# Fitting a nanobody to a plant peptidyl-tRNA hydrolase

The site on this peptidyl-tRNA hydrolase from flowering plants (Mesangiospermae) posed a problem of mixed chemistry. Its helices and loops set nonpolar side chains among serines, asparagines and exposed backbone, so a binder had to cover greasy surface while replacing the water that those polar groups would lose. All structures and binding outcomes here were computed, and none was checked by experiment.

Target sequence, possibly one domain of the protein: MNSFRYPSSNSKKVFVVRQDLKMGAGKIASQCAHAATGMYSELMQSNRYVLRQWELCGQAKIVVTCKNQQEMNKLKDAAESIGLPTFTVADAGRTQVSAGSKTVLAIGPGNKSAVDSVTGKQRLL

Starting nanobody (VHH): QVQLVESGGGLVQPGRSLRLSCAASGYSISDYHMAWYRQAPGKQRELVASISPSGKAYYADSVKGRFTISRDNGKNTVYLQMNSLKPEDTAVYYCNVPVYGYWGQGTQVTVSS

Modelled complex:
Amino acid sequence: MNSFRYPSSNSKKVFVVRQDLKMGAGKIASQCAHAATGMYSELMQSNRYVLRQWELCGQAKIVVTCKNQQEMNKLKDAAESIGLPTFTVADAGRTQVSAGSKTVLAIGPGNKSAVDSVTGKQRLL
Amino acid sequence: QVQLVESGGGLVQPGRSLRLSCAASGYSISDYHMAWYRQAPGKQRELVASISPSGKAYYADSVKGRFTISRDNGKNTVYLQMNSLKPEDTAVYYCNVPVYGYWGQGTQVTVSS
């Protein structure tokens, strides 16, 4: 093993849940599960290295909140600005308007310092 | 083996300029976002600027309009041009590959008041 495995020892993934939607615990859990599987599926095709590093770190996951759609958009933009993968869950069939409510944003996996630079001020759920 | 080496820091008077460089080796920056972070004494490390592989830049509000990030993929180097420096800009500046977490050793920038 070379000493370089260093990024892999500190990888994490964050789920951002909108507080303003006032989702119950079961809904939050299902939406986060959608985010997790959706991001995993995308990374299996686009960047297996990042996914592998996160798996080697024990698949660290945390759930935080944001106030509203505007704040979620800012977090998504910030994550993308430094190249972190993102995945957004839209509620299918719950909202009858256009794209449906964006319920959960997954950020990462990626290096802990990078993820924290985007979400470190968010409150844990 | 990946190395990021920052240079260009120093002591300057308020209102002056510095240009930081980050030379990468063992790793091609061409396909990846690169970033500058800074850490002032007693504070957490904060994002200053980032730049996409295609050259799209992002800036923290505190430096917008004063700092410019750029990249030269041919030289495998990222730059931070810092104009109109303020005492609040005093920090150790780090170059970074955010997704993978490669960090340099940092370069000290001190703006004396």
């Amino acid at each position: 093993m070379n000493s370089f495995r260093y990024p892999s020892s500190n990888s994490k993934k964050v789920f951002v849940v909108r507080q303003d939607l006032k989702m119950g615990a079961g809904k939050i859990a299902s939406q986060c599960a959608h985010a997790a599987t959706g991001m995993y599926s995308e990374l299996m095709q686009s960047n297996r290295y990042v996914l592998r590093q996160w798996e080697l770190c024990g698949q660290a996951k945390i759930v935080v909140t944001c106030k509203n759609q505007q704040e979620m958009n800012k977090l998504k933009d910030a994550a993308e600005s430094i190249g972190l993968p993102t995945f957004t869950v839209a509620d299918a069939g719950r909202t009858q308007v256009s794209a449906g409510s964006k319920t959960v944003l997954a950020i990462g996996p990626g290096n802990k310092s990078a993820v924290d630079s985007v979400t470190g001020k968010q409150r844990l759920l | 083996q990946v190395q990021l080496v920052e240079s260009g820091g120093g002591l300057v008077q308020p209102g002056r300029s510095l240009r930081l460089s980050c030379a990468a080796s063992g790793y091609s920056i061409s396909d990846y976002h690169m970033a500058w972070y800074r850490q002032a004494p007693g504070k957490q490390r904060e994002l200053v600027a980032s730049i996409s592989p295609s050259g799209k830049a992002y800036y923290a509000d505190s430096v917008k309009g004063r700092f410019t990030i750029s990249r030269d993929n041919g030289k495998n180097t990222v730059y931070l041009q810092m104009n109109s420096l303020k005492p609040e800009d005093t920090a150790v500046y780090y170059c970074n590959v955010p997704v993978y977490g490669y960090w340099g050793q940092g370069t000290q920038v001190t703006v004396s008041s």

Residues were numbered sequentially along each chain, without an antibody scheme. In the starting model, binder His33, Leu47, Ser50, Tyr58 and Pro98 gathered around the target stretch from Glu80 to Gly83. The binder's CDR3 loop also reached target Tyr49, Val50 and Asn111, while framework Tyr37 and Trp103 met the target helix bearing Ser113 and Ser117.

## CDR3 beside target Ser8 and Asn111

The Gly101→Asp mutant, modeled against the target, showed a large gain in predicted affinity over the starting design. The glycine had only grazed target Asn111, whereas the aspartate rested against it and hydrogen-bonded to target Ser8. A carboxylate is a good acceptor for a serine hydroxyl, and replacing glycine may also have steadied the loop.

The pose shifted as well. Binder Tyr37 gained a hydrogen bond to target Asn111 and contact with Ser113 and Ala114. Binder His33 lost its bond to the backbone of target Glu80, and binder Pro98 and Val99 drew away from target Ile82 and Gly83, respectively. The benefit may therefore have come partly from reseating the whole binder. This mutant became the current lead.

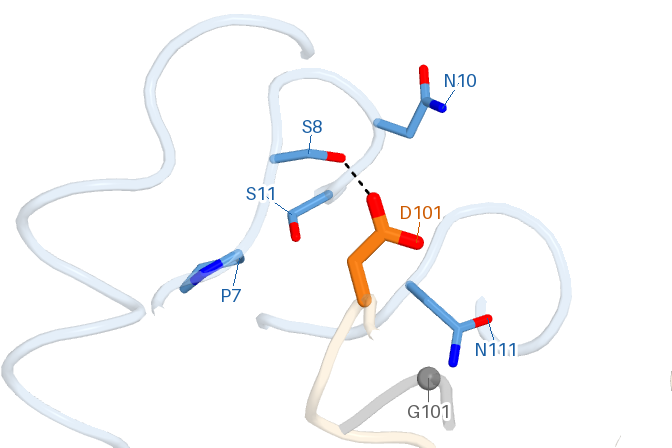
Gly101→Asp near target Ser8, Asn10 and Asn111, with the old side chain in gray, the new one in orange and target residues in blue. Throughout, dashed lines are the polar contacts of just the one model drawn; the text counts only contacts that most of the models share.

## CDR1 against target Val50 and the Ser81–Gly83 stretch

Binding was next computed for Tyr32→Trp with His33→Phe, and the result was a gain over the current lead. Tyr32 had made no lasting contact, but the larger tryptophan reached target Val50. Phe33 kept the histidine's contacts with target Ile82 and Gly83 and added Ser81. Both mutations plausibly buried more nonpolar surface, although their contributions could not be separated. The pair was carried forward with Asp101 as the current lead.

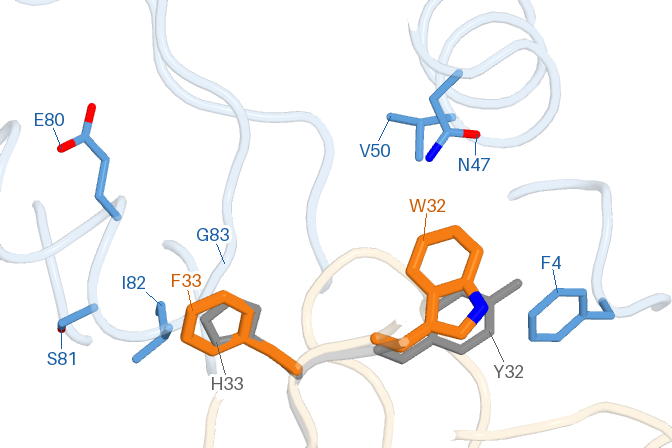
Tyr32→Trp and His33→Phe with target Val50, Ser81, Ile82 and Gly83.

With Tyr27→Leu and Phe33→Tyr in place, the binder was predicted to underperform the current lead. Leu27 lacked the tyrosine's contact with target Phe4. Tyr33 still lay over target Ser81, Ile82 and Gly83 and added a hydrogen bond to the Glu80 backbone, while binder Tyr58 picked up target Ile82. The cost could have come from removing the ring at position 27 or from partly burying a hydroxyl at position 33. Neither mutation was kept.

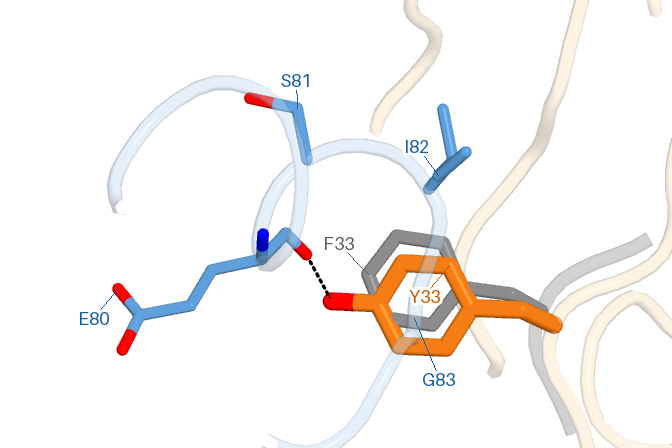
Phe33→Tyr beside target Glu80, Ser81, Ile82 and Gly83.

## The polar network around target Asn111

Predicted binding for Asn96→Gly with Asp101→Trp was far weaker than for the current lead. In the lead, binder Asn96 hydrogen-bonded to target Asn111, and Asp101 bonded to target Ser8 while touching Asn10 and Asn111. Gly96 made no stable contact, and Trp101 lay instead against target Ser113, Ala114 and Ser117 in an altered pose.

Binder Val97 and Val99 gained contacts with target Phe4 and Gly83, respectively, but binder Trp32 left target Val50, and Tyr37 lost its hold on target Asn111 and Ser113. The new packing apparently could not replace the polar network, though neither mutation could be blamed alone.

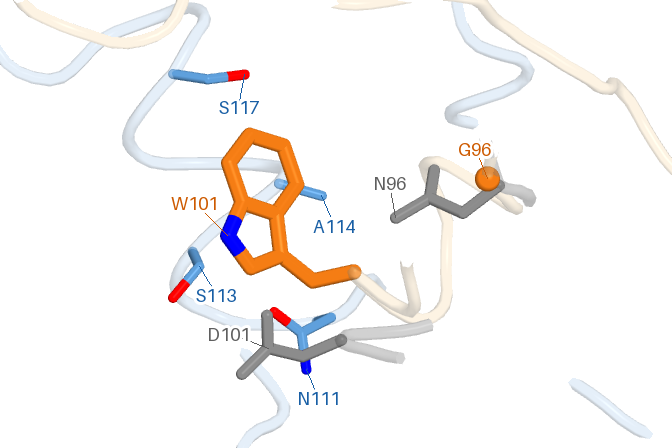
Asn96→Gly and Asp101→Trp with target Asn111, Ser113, Ala114 and Ser117, the old binder laid onto the new pose.

## CDR1 and CDR3 over the target's nonpolar patches

The Phe33→Leu mutant, assessed against the target, showed a large loss in predicted affinity relative to the current lead. The phenyl ring had spanned target Ser81, Ile82 and Gly83, and with leucine the binder could not be placed reliably. Leucine is also hydrophobic, so shape probably mattered: a flat ring can lie along the backbone exposed at a glycine more closely than a branched chain can.

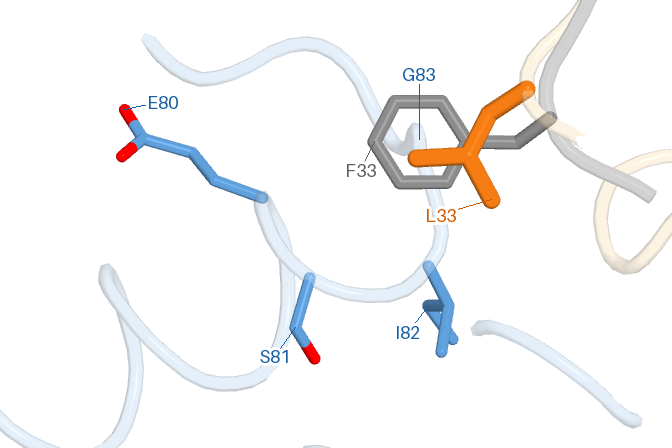
Phe33→Leu against the target stretch from Glu80 to Gly83.

For Tyr100→Pro, the binding prediction came out far below the current lead. Tyr100 had nestled against target Phe4, Tyr49 and Gln53, with its backbone hydrogen-bonded to target Asn111. The mutant gave no trustworthy complex. Proline removes both the aromatic ring and the backbone NH and also restricts the loop, and any of these could have contributed.

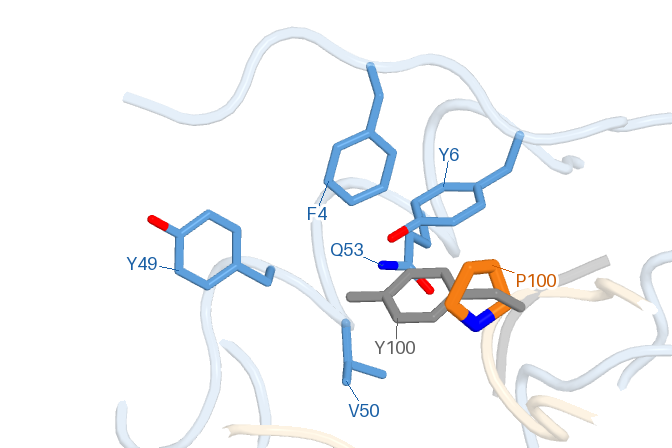
Tyr100→Pro among target Phe4, Tyr49, Val50 and Gln53.

Carrying Phe33→Ala, the binder was expected to fall far short of the current lead. No dependable binding mode emerged. A methyl group could cover little of target Ser81, Ile82 and Gly83, and together with the leucine result this suggested that the patch needed a broad side chain.

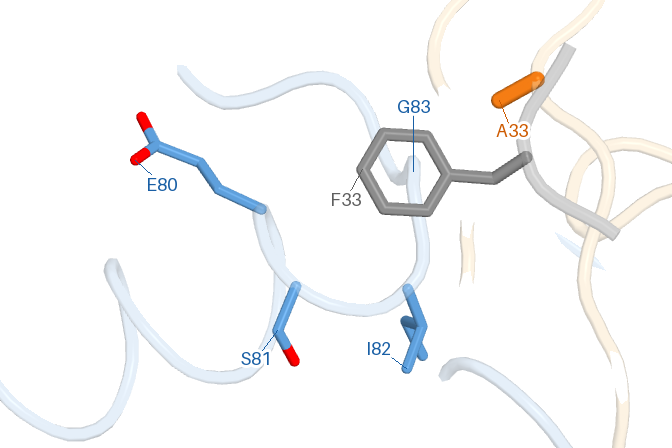
Phe33→Ala facing target Glu80, Ser81, Ile82 and Gly83.

Modeled binding strength for Val99→Arg seemed lower than for the current lead. Valine had sat against target Leu84 and Pro85. Arginine kept Pro85, reached target Val50 and hydrogen-bonded to the backbone of target Gly83, but gave up Leu84. The new bond probably did not repay the loss of compact nonpolar packing and the cost of confining a long, polar side chain.

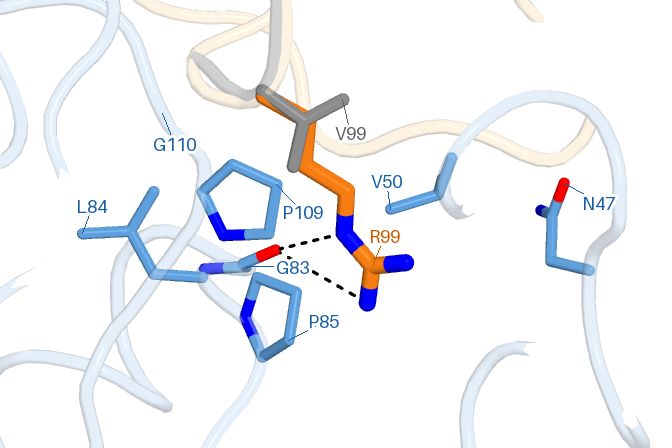
Val99→Arg with target Val50, Gly83, Leu84 and Pro85.

The double mutant Phe33→Leu and Tyr100→Asn showed a steep drop in computed affinity from the current lead. It removed the ring over target Ser81, Ile82 and Gly83 as well as the ring against target Phe4, Tyr49 and Gln53, and its position on the target was uncertain. Since Leu33 alone had already been very damaging, the result said little about Asn100.

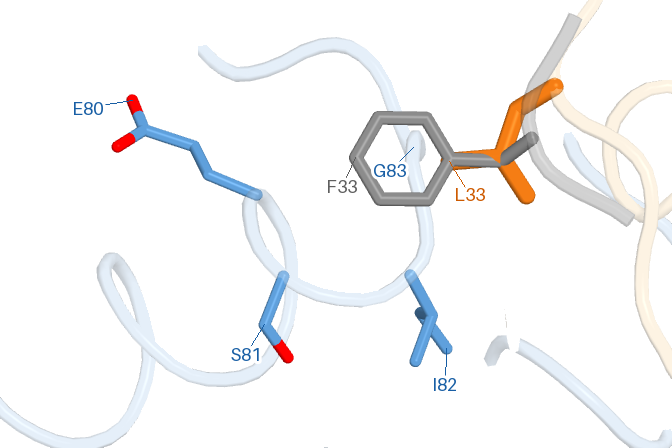
Phe33→Leu next to target Ser81, Ile82 and Gly83.

Binding was estimated for Phe33→Leu with Ser50→Met, and the result was a large loss relative to the current lead. Ser50, in the binder's CDR2, had hydrogen-bonded to the backbone of target Ser81 and touched Ile82, on the same patch as Phe33. Methionine offered nonpolar bulk but no hydroxyl, and no convincing complex formed. It did not rescue Leu33, and its own effect remained unknown.

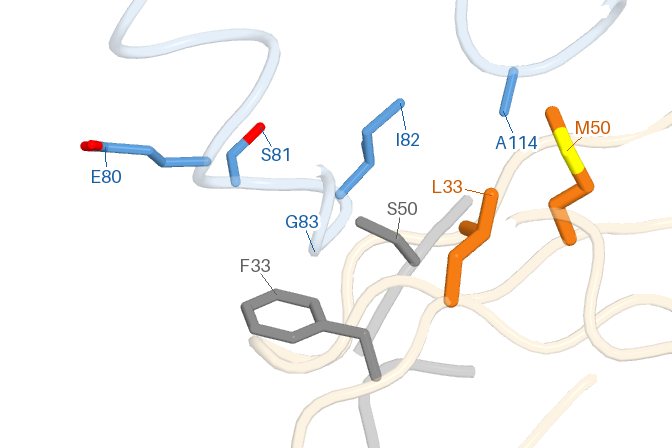
Phe33→Leu and Ser50→Met around target Ser81, Ile82, Gly83 and Ala114.

With Tyr100→Gly in place, the binder was predicted to trail the current lead by a wide margin. The backbone hydrogen bond to target Asn111 survived, and the backbone of binder Val97 also bonded to that residue, but the contacts from position 100 to target Phe4, Tyr49 and Gln53 disappeared. This pointed to the tyrosine side chain more clearly than proline had, although glycine may also have loosened the loop.

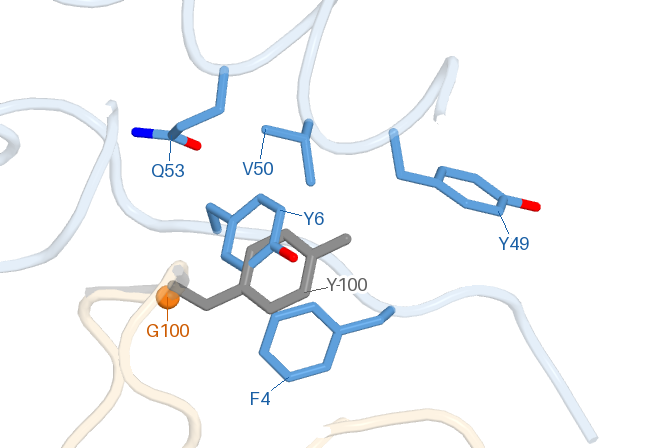
Tyr100→Gly with target Phe4, Tyr49, Val50 and Gln53.

## The rim at target Phe4 and the middle of CDR3

Predicted binding strength for Tyr27→Phe seemed about level with the current lead. Tyr27 had leaned on target Phe4, whereas phenylalanine made no persistent contact. Neither that contact nor the hydroxyl therefore appeared essential, at least while a ring remained. The lead kept its tyrosine.

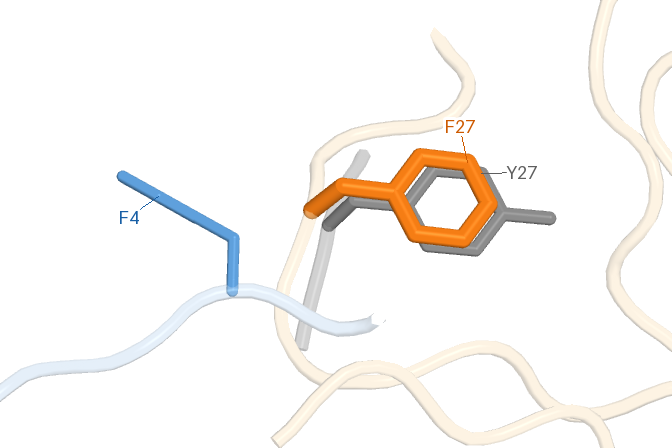
Tyr27→Phe beside target Phe4.

The Val99→Gln mutant, modeled against the target, lost affinity compared with the current lead. Like arginine, glutamine touched target Val50 and Pro85 and bonded to the Gly83 backbone while leaving Leu84. Elsewhere, the backbone of binder Arg45 bonded to target Ser113, binder Leu47 reached target Ala114 and binder Tyr100 reached target Val50, while binder Trp103 lost Ser113. A neutral side chain had now fared like a charged one, which implicated length, polarity or the missing Leu84 contact more than charge.

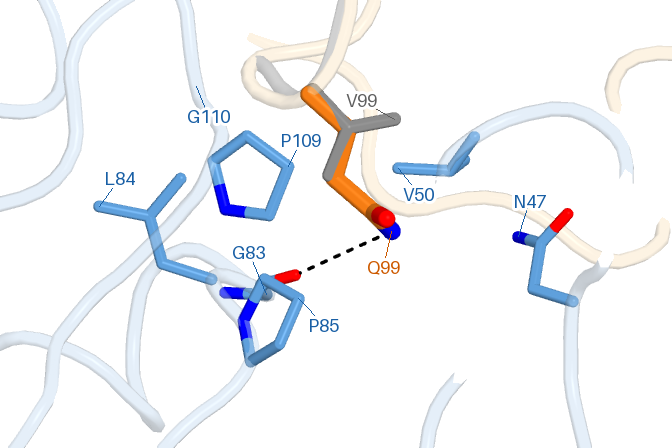
Val99→Gln among target Val50, Gly83, Leu84 and Pro85.

When binding was computed for Pro98→Trp, the result was a large loss against the current lead. In the lead, Pro98 rested on target Ile82 and its backbone hydrogen-bonded with target Asn111, including main chain to main chain. The tryptophan mutant could not be positioned with confidence. The indole may have been too bulky, or the loop may have needed proline's constraint to present its backbone.

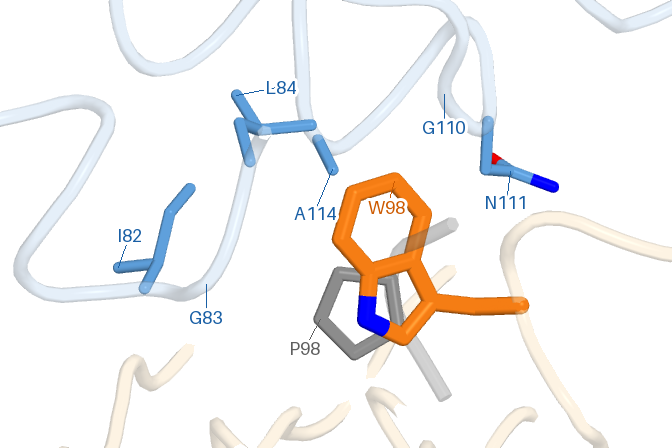
Pro98→Trp near target Ile82, Leu84, Asn111 and Ala114.

With Tyr27→Ser, the binder was predicted to do far worse than the current lead. Serine made no lasting contact with target Phe4. Binder Trp32 also lost target Val50 and binder Tyr37 lost its bond to target Asn111, although the Val97 backbone gained a bond there. Phe27 had given up Phe4 without penalty, so that contact alone did not explain the drop. An aromatic ring here may instead have supported the shape of CDR1, an idea also consistent with the weaker prediction for the mutant containing Leu27.

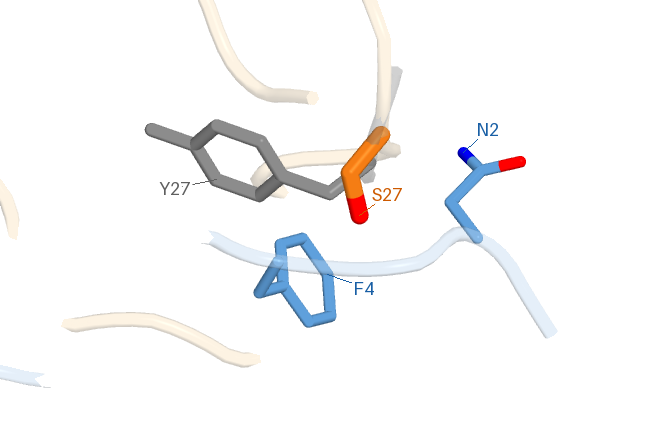
Tyr27→Ser with target Asn2 and Phe4.

Computed binding for Pro98→Met appeared much weaker than for the current lead. Proline's contacts with target Ile82 and Asn111 gave way to a model with no reliable placement. Methionine is slimmer and more adaptable than tryptophan, so the shared outcome suggested that the site depended on proline's compactness, its rigidity or both.

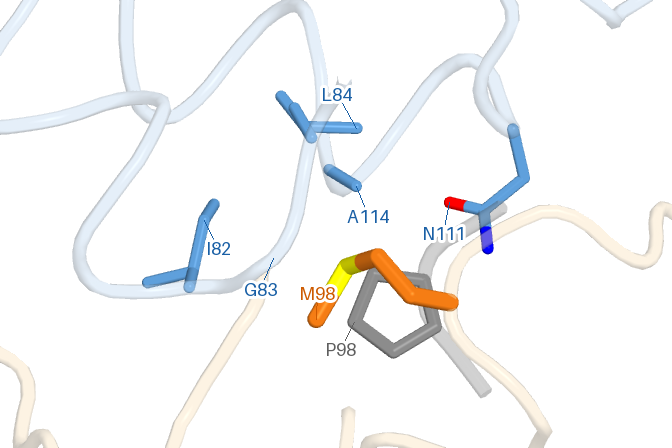
Pro98→Met near target Ile82, Gly83, Leu84 and Asn111.

## The whole interface

The best design carried Tyr32→Trp, His33→Phe and Gly101→Asp. It was predicted to bind far better than the starting nanobody, and its interface was modeled with confidence.

Final sequence: QVQLVESGGGLVQPGRSLRLSCAASGYSISDWFMAWYRQAPGKQRELVASISPSGKAYYADSVKGRFTISRDNGKNTVYLQMNSLKPEDTAVYYCNVPVYDYWGQGTQVTVSS

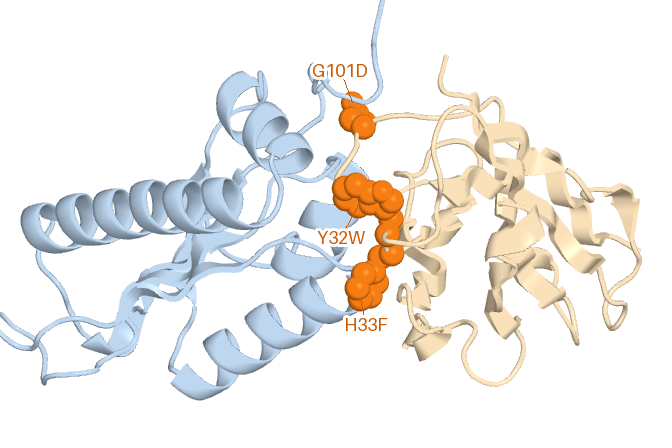
The whole final complex, with the target in pale blue, the binder in pale orange and the changed side chains Trp32, Phe33 and Asp101 as orange spheres.

The predictions favored a binder that combined a polar network with close aromatic packing. On the polar side, they favored Asp101 facing target Ser8, in a pose where binder Tyr37, Asn96 and the CDR3 backbone hydrogen-bonded to target Asn111. For packing, they favored Phe33 over target Ser81 to Gly83 and Tyr100 against target Phe4, Tyr49 and Gln53. Binder Trp32 on target Val50 and binder Ser50 at the Ser81 backbone belonged to this arrangement, though neither was tested alone. The models also preferred a compact, rigid proline at binder position 98, a small nonpolar valine at 99 and an aromatic ring, tyrosine or phenylalanine, at 27.

The predictions argued against removing the rings at binder positions 27, 33 and 100, putting larger residues in place of Pro98, using long polar side chains at 99, or giving up Asn96 and Asp101 together. Several mutants gained a hydrogen bond and still had lower predicted affinity, so the models favored preserving close nonpolar fit over trading it for a new polar contact.